The binder covered a mostly helical face of a DUF3800 domain-containing protein from Corallococcus, a surface of aliphatic side chains and one tryptophan, interspersed with charged residues. The binder itself was a three-helix miniprotein of 76 residues. The structures and outcomes described here all came from computation, and none was checked by experiment.

Target sequence: MSDYGELGAAIGALVTTKQAAHGDSFGKSGAVMRILYPDGIPPERMDDALTVVRVLDKLFRIATDRDALGESPWRDIAGYALLSVARSERERDPPR

Starting binder: GKLSKDEKKLAKKALKEVLSEMKRAYEKRNGSIANSKKAEKAFGKLESALEAAVDNGDYDPKEISTLLDDVIKLLA

In silico complex, binder last:
Amino acid sequence: MSDYGELGAAIGALVTTKQAAHGDSFGKSGAVMRILYPDGIPPERMDDALTVVRVLDKLFRIATDRDALGESPWRDIAGYALLSVARSERERDPPR
Amino acid sequence: GKLSKDEKKLAKKALKEVLSEMKRAYEKRNGSIANSKKAEKAFGKLESALEAAVDNGDYDPKEISTLLDDVIKLLA
């Protein structure tokens, strides 16, 4: 129960920042996320879902030829992958 | 600027993960992608276009939009 509250807050903050820069990519990403997770996002897949929504948002910005942050969108996508790998390594070998 | 070899690998990894989630959603409702030439074509074209965009740094936004829409229609 509380895990969905934390996901909602994290997704909300990401979406608010990107929506200000990118028009309706929030609505499009949300529609796709509902298709991918029709019964909700299980807690064990939360990190994957955060990566998915960030990549989807970039793809919709590429599709509208809008990237207000000024960097290569493919480099941003590479960054999302790096953060996902770092989270996996931390879970296997948690910091002290 | 152009992506480094490591950045290209990471970008492709993230894109493949998202495509894998889309393929999983498709297959839960429709059966294997291999059983539909339409689905194979749509997913294959999108994946190839995204990988080429990562490798080359150049892309056609209208092409990406069309290919992405084709896949999303299969998911709906």
């Amino acid at each position: 129960m509380s895990d969905y509250g934390e996901l909602g807050a994290a997704i909300g903050a990401l979406v608010t920042t990107k929506q200000a820069a990118h028009g309706d990519s929030f609505g499009k990403s949300g529609a796709v996320m509902r298709i991918l997770y029709p019964d909700g996002i299980p807690p064990e897949r939360m990190d994957d879902a955060l990566t998915v929504v960030r990549v989807l948002d970039k793809l919709f910005r590429i599709a509208t030829d809008r990237d207000a942050l000024g960097e290569s969108p493919w480099r941003d996508i590479a960054g999302y992958a790096l953060l996902s790998v770092a989270r996996s390594e931390r879970e296997r070998d948690p910091p002290r | 600027g152009k992506l480094s070899k490591d950045e290209k690998k990471l970008a492709k990894k993230a894109l493949k993960e998202v495509l894998s989630e889309m393929k999983r959603a498709y297959e839960k409702r429709n059966g294997s992608i291999a059983n539909s030439k339409k689905a194979e074509k749509a997913f294959g074209k999108l994946e190839s276009a995204l990988e080429a965009a990562v490798d080359n740094g150049d892309y056609d936004p209208k092409e990406i939009s069309t290919l992405l829409d084709d896949v999303i229609k299969l998911l709906a």

The binder's first helix ran from the target's R75 and A78, across V55 and V52, to L36 and R45. Its second helix and the following loop gathered around the target's W74, while its third lay against F60, V32 and I35. Each step was compared with the template, meaning the best design up to that point.

The first step changed K to M at position 13, V to I at position 18 and Y to F at position 59. The lysine had touched the target's V85, the valine its V52, V55 and L56, and the tyrosine its I62 and W74. The calculation disfavored the set, and the starting design remained the template. The variant could not be placed reliably, leaving no contacts to explain why.

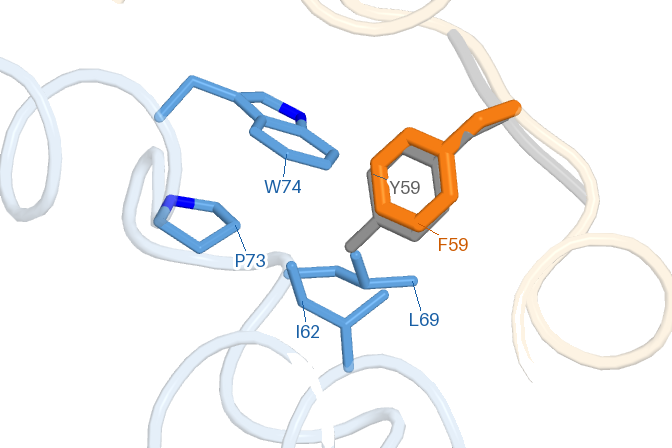
Y to F at position 59 near the target's I62, P73 and W74, with the old side chain gray, the new one orange and target residues blue. Each close-up shows one of several predicted models, with close polar atoms joined by dashes; the text counts only contacts that most of the models share.

Next came L to W at position 3, L to F at position 50 and P to R at position 61. Both leucines had rested on the target's W74, the second also on L59, and the proline lay against its D65. By the model, this variant was far less likely to bind, and it had no dependable binding mode. Two larger rings may have crowded the tryptophan, though the arginine could also have been responsible.

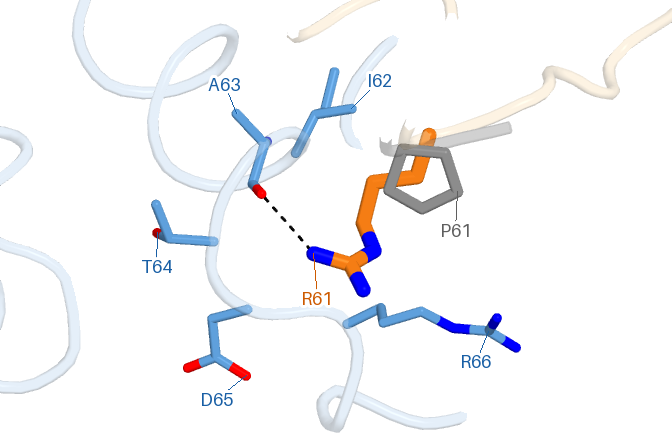
P to R at position 61, with the target's I62, A63, D65 and R66.

Step three took Y to F at position 59 alone, again at the contact with the target's I62 and W74. The calculation was indifferent, and the template stood. Phenylalanine kept both contacts, suggesting that the hydroxyl was dispensable and that the first step had suffered from its other mutations or their combination.

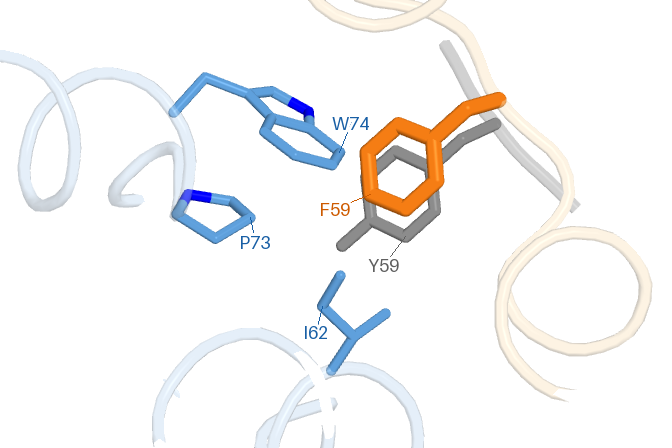
Y to F at position 59, beside the target's I62, P73 and W74.

Step four was E to M at position 17, where the glutamate had no consistent partner on the target. This was favored by the calculation and became the template. Methionine reached the target's T51 and V52, and the binder's E21 gained a hydrogen bond to the target's Y37. A flexible, nonpolar side chain probably covered surface that the carboxylate had left unused.

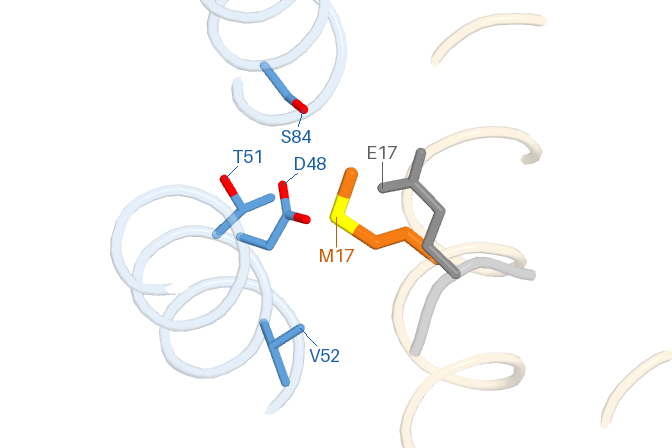
E to M at position 17, with the target's D48, T51 and V52.

Step five combined A to G at position 14, P to S at position 61 and A to Q at position 76. The first alanine had touched the target's A81, the proline only grazed its I62 and A63, and the terminal alanine had no lasting contact. The model judged the result more likely to bind, and all three were carried forward. Serine hydrogen-bonded to the target's backbone at I62, glutamine met its I35, and glycine merely brushed its V55, I77 and A81. The new hydrogen bond may have helped offset some lost packing elsewhere, but no mutation was tested separately.

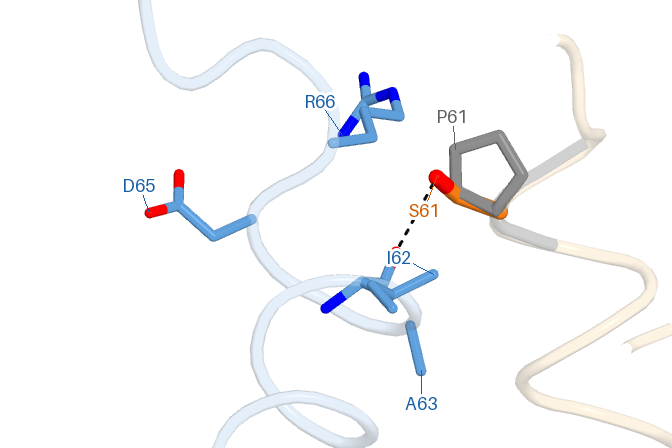
P to S at position 61, near the target's I62, A63 and D65.

Step six made W of the glutamate at the binder's position 21, an E to W mutation that replaced a salt bridge to the target's R45 and the hydrogen bond to its Y37. The calculation strongly disfavored it. Tryptophan lay against the target's L36, Y37, R45 and V52, but this broad contact apparently could not make up for the lost polar pairing.

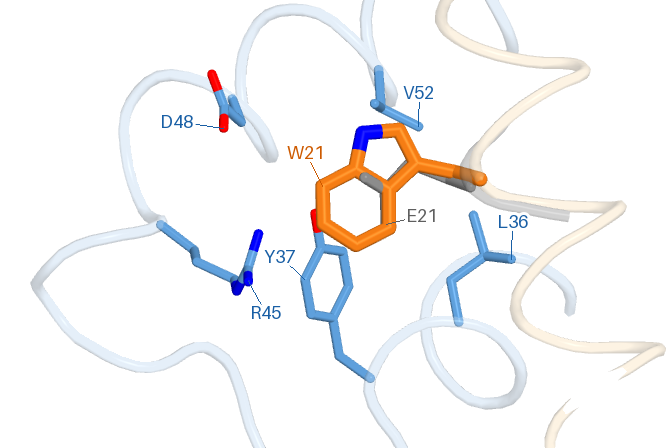
E to W at position 21, among the target's L36, Y37, R45 and V52.

Step seven brought L to F at position 3, R to W at position 24 and L to I at position 75. These residues had touched, respectively, the target's W74 and R75, its like-charged R45, and its I35. The variant was much less likely to bind, by the model. Every one of those partners was kept, and the new tryptophan added the target's Y37 while removing a potential repulsion, so the contacts did not explain the loss.

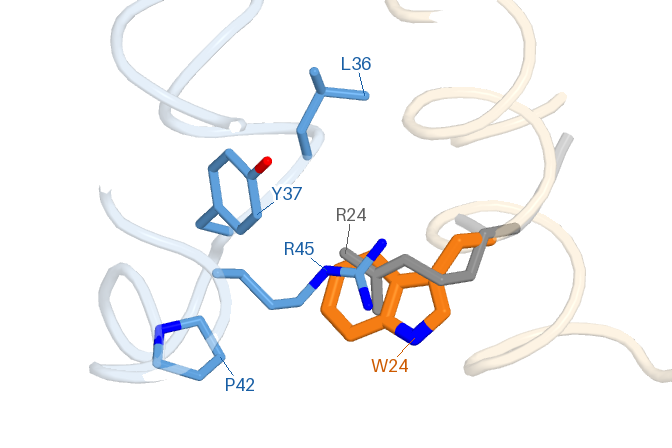
R to W at position 24, with the target's L36, Y37 and R45.

In step eight, L to Q at position 10 accompanied A to M at position 11. The leucine had covered the target's A78 and L82, and the alanine sat against its W74 and A78. The pair was heavily disfavored by the calculation, and no trustworthy complex emerged. A polar amide on a greasy patch and a long side chain in a tight space were both plausible causes.

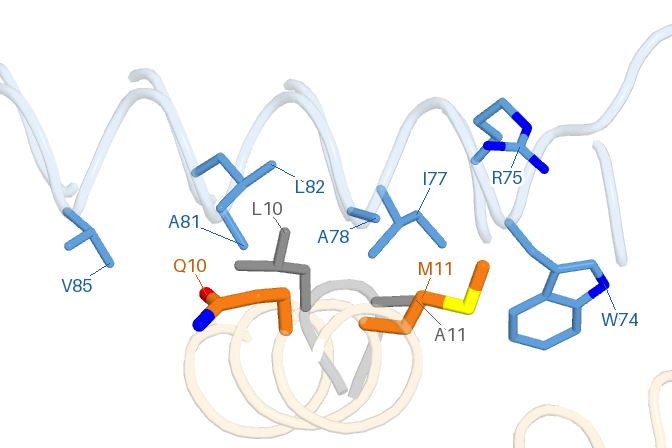
L to Q at position 10 and A to M at position 11, near the target's W74, A78 and L82.

Step nine paired A to K at position 11, at the same contact with the target's W74 and A78, with S to W at position 65, where serine had touched the target's A63. The model found this far less likely to bind and could not settle on a placement. Both mutations enlarged small residues facing the target, so either may have held the surfaces apart.

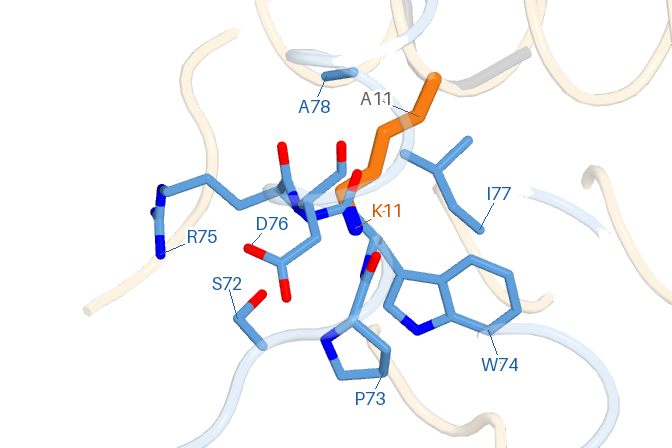
A to K at position 11, laid onto the earlier design's pose, near the target's W74, R75 and A78.

Step ten changed M to L at position 17, Y to L at position 59 and S to E at position 61. The methionine had touched the target's T51, the tyrosine its I62 and W74, and the serine had bonded to its I62 backbone. The calculation disfavored the combination. Leucine at 17 reached the target's D48, T51 and V52, but leucine at 59 lost W74, and glutamate touched I62 without the hydrogen bond. Those two losses seemed the likelier causes.

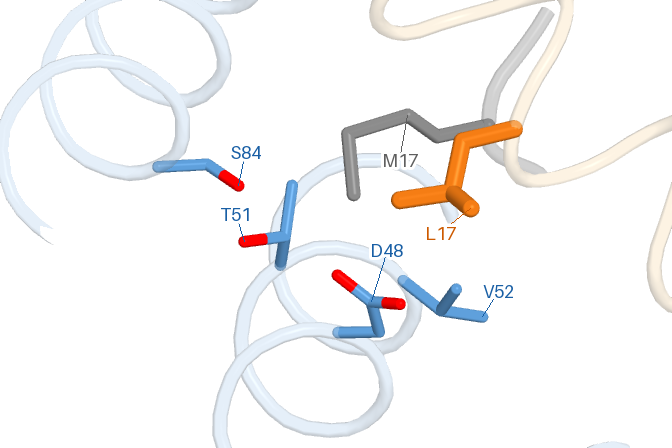
M to L at position 17, beside the target's D48, T51 and V52.

Step eleven was A to E at position 11 alone, once more facing the target's W74 and A78. By the model, binding became much less likely, and the template was retained. The binder shifted, with the glutamate forming a salt bridge to the target's K58 while the binder's K2 and L3 lost their hold around the target's W74 and R75. Together with the methionine and lysine variants, this suggested that the original arrangement had room for only a small residue here.

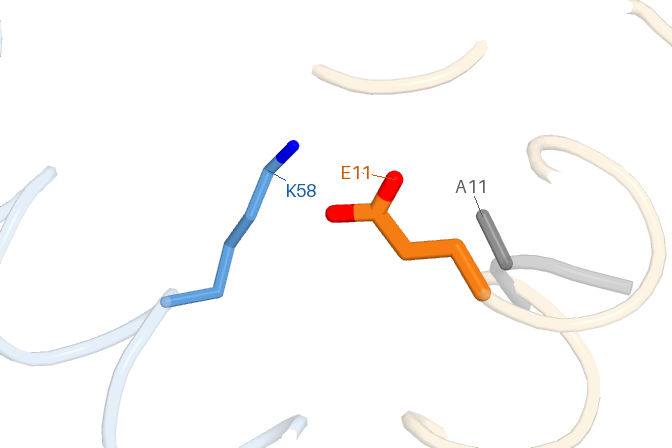
A to E at position 11 with the target's K58, the old binder laid onto the new pose.

Step twelve tried K to D at position 2, whose contact was a backbone hydrogen bond to the target's R75. The calculation registered essentially no change, and lysine stayed. Aspartate kept the bond, which probably explained why reversing the side chain's charge mattered so little.

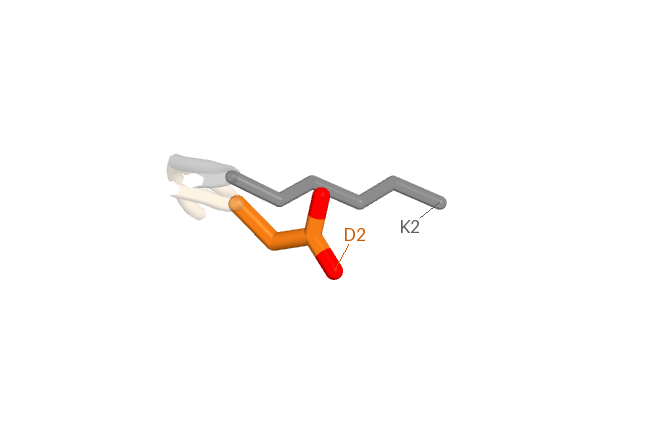
K to D at position 2, with no target residue close enough to be drawn.

Step thirteen was K to R at position 13, against the target's V85. The variant was about as likely to bind, by the model, and was not adopted. Arginine touched the same valine, presumably because either long side chain could supply a nonpolar stem.

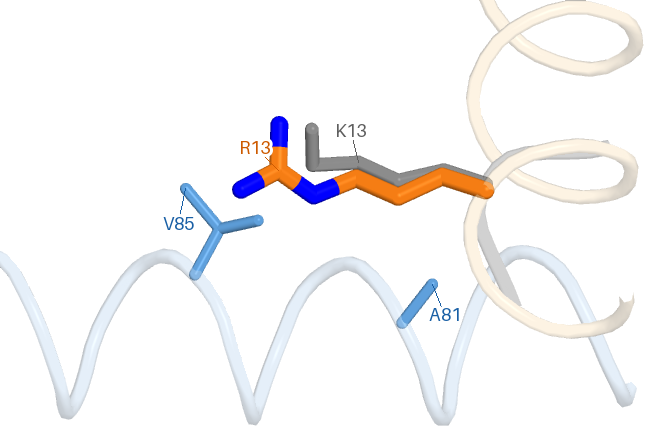
K to R at position 13, near the target's A81 and V85.

Step fourteen joined K to R at position 28 with A to G at position 53. The lysine had no regular contact, while the alanine rested on the target's W74. The pair was favored by the calculation and became the template. Arginine reached the target's P38, and the binder's G53 and D58 both made backbone hydrogen bonds with the target's W74, although the contacts with its Y37 and, from the binder's Q76, its I35 were lost. Removing a methyl group may have let the tryptophan approach the backbone, but the arginine could share the credit.

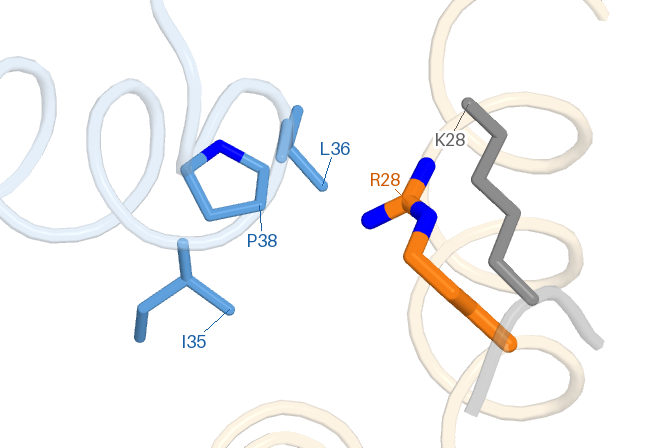
K to R at position 28, with the target's I35, L36 and P38.

Step fifteen combined K to D at position 2, at the backbone bond to the target's R75, with L to I at position 15, where leucine had touched the target's L59, W74 and I77. The calculation had no real preference, so neither was kept. The bond survived, while isoleucine retained only W74, apparently at little cost.

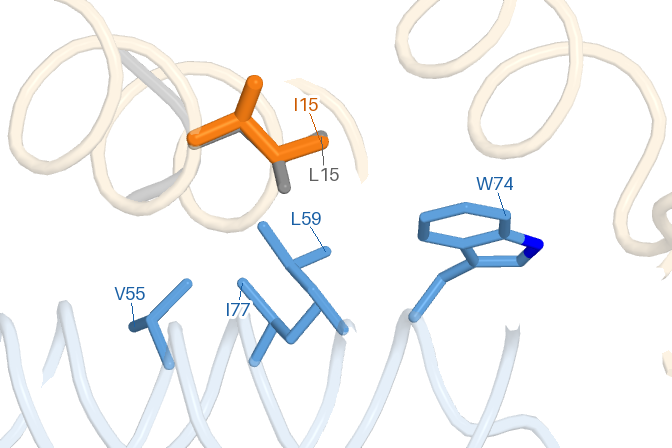
L to I at position 15, among the target's V55, L59, W74 and I77.

Step sixteen introduced L to Q at position 10, G to L at position 53 and L to M at position 75. The first leucine had covered the target's A78, A81 and L82, the glycine had bonded to its W74, and the other leucine touched its I35. This was far less likely to bind, by the model. Glutamine lost A81, leucine at 53 traded the hydrogen bond for side-chain contact, and methionine kept I35. Glutamine at 10 had now appeared in two large setbacks, which made it suspect, though bulk at 53 was an equally reasonable explanation here.

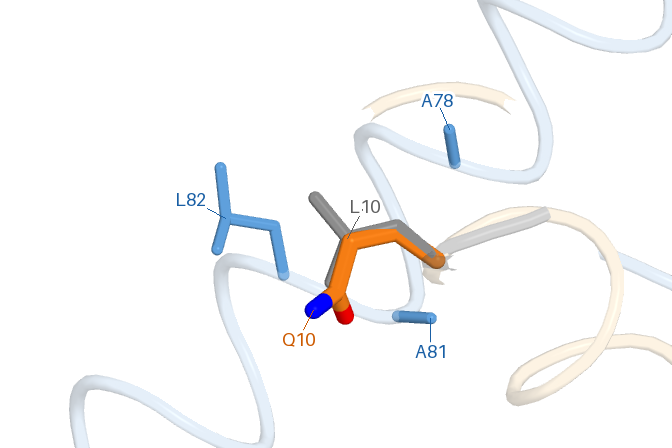
L to Q at position 10, beside the target's A78, A81 and L82.

Step seventeen took L to I at position 15 by itself, at the contact with the target's L59, W74 and I77. It was neither favored nor disfavored by the calculation, and leucine remained. Isoleucine again touched only W74, suggesting some latitude in the shape of this hydrophobic residue.

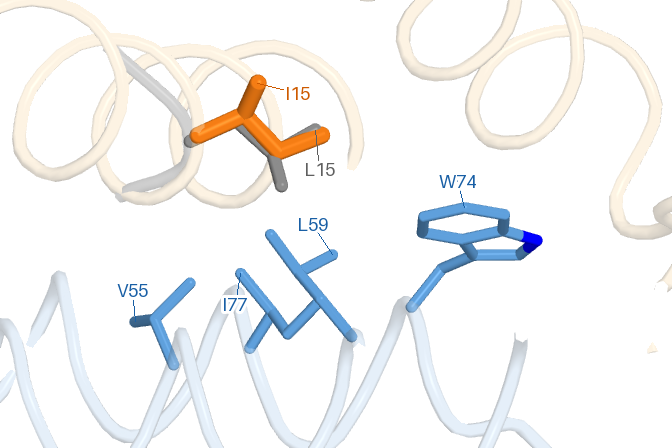
L to I at position 15, with the target's L59, W74 and I77.

Step eighteen put K to D at position 2 together with K to R at position 13, at the contacts with the target's R75 and V85. The predicted likelihood of binding hardly moved, and the template was unchanged. Both contacts persisted, as they had with each mutation alone.

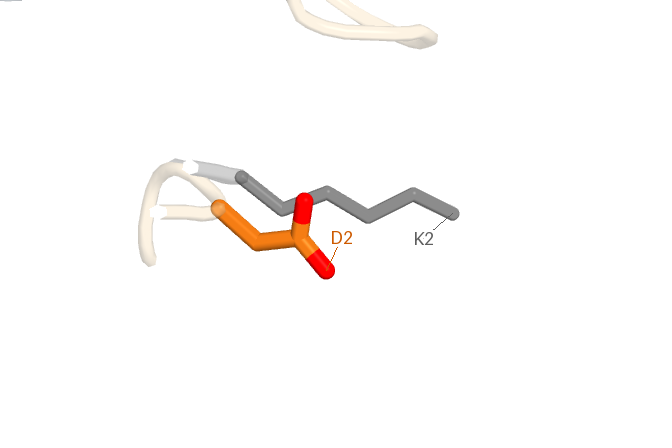
K to D at position 2, where no target residue lies near enough to be shown.

The best design was therefore the template from step fourteen, carrying G14, M17, R28, G53, S61 and Q76. By the model it was far more likely to bind than the starting design, and its interface was predicted with confidence.

Final binder: GKLSKDEKKLAKKGLKMVLSEMKRAYERRNGSIANSKKAEKAFGKLESALEAGVDNGDYDSKEISTLLDDVIKLLQ

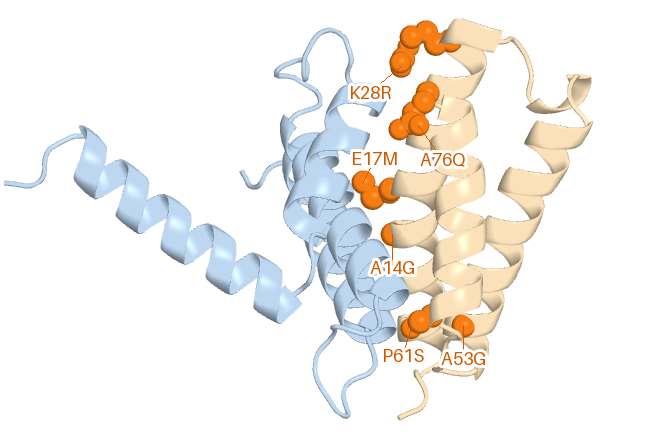
The whole final complex, with the target pale blue, the binder pale orange and side chains that differ from the start as orange spheres.

The predictions favored a binder that enclosed the target's W74, using hydrophobic residues at positions 3, 15, 50 and 54, an aromatic ring at 59 and backbone hydrogen bonds from G53 and D58. Along the first helix they favored leucine at 10, alanine at 11, a nonpolar side chain such as methionine at 17 over the target's T51 and V52, and glutamate at 21 opposite its R45. The binder's E7 held a second salt bridge, to the target's R75, and its L68 and I72 covered the target's F60, though these three were never varied. Glycine at 14 and 53, arginine at 28, serine at 61 and glutamine at 76 were favored only in combinations, while positions 2 and 13 tolerated aspartate and arginine, respectively. The clearest things to avoid, by the model, were a large or charged residue at 11 and trading the salt bridge at 21 for aromatic bulk. Glutamine at 10 and larger side chains at 3, 50, 53 or 65 also looked unpromising, although each was seen only alongside other mutations.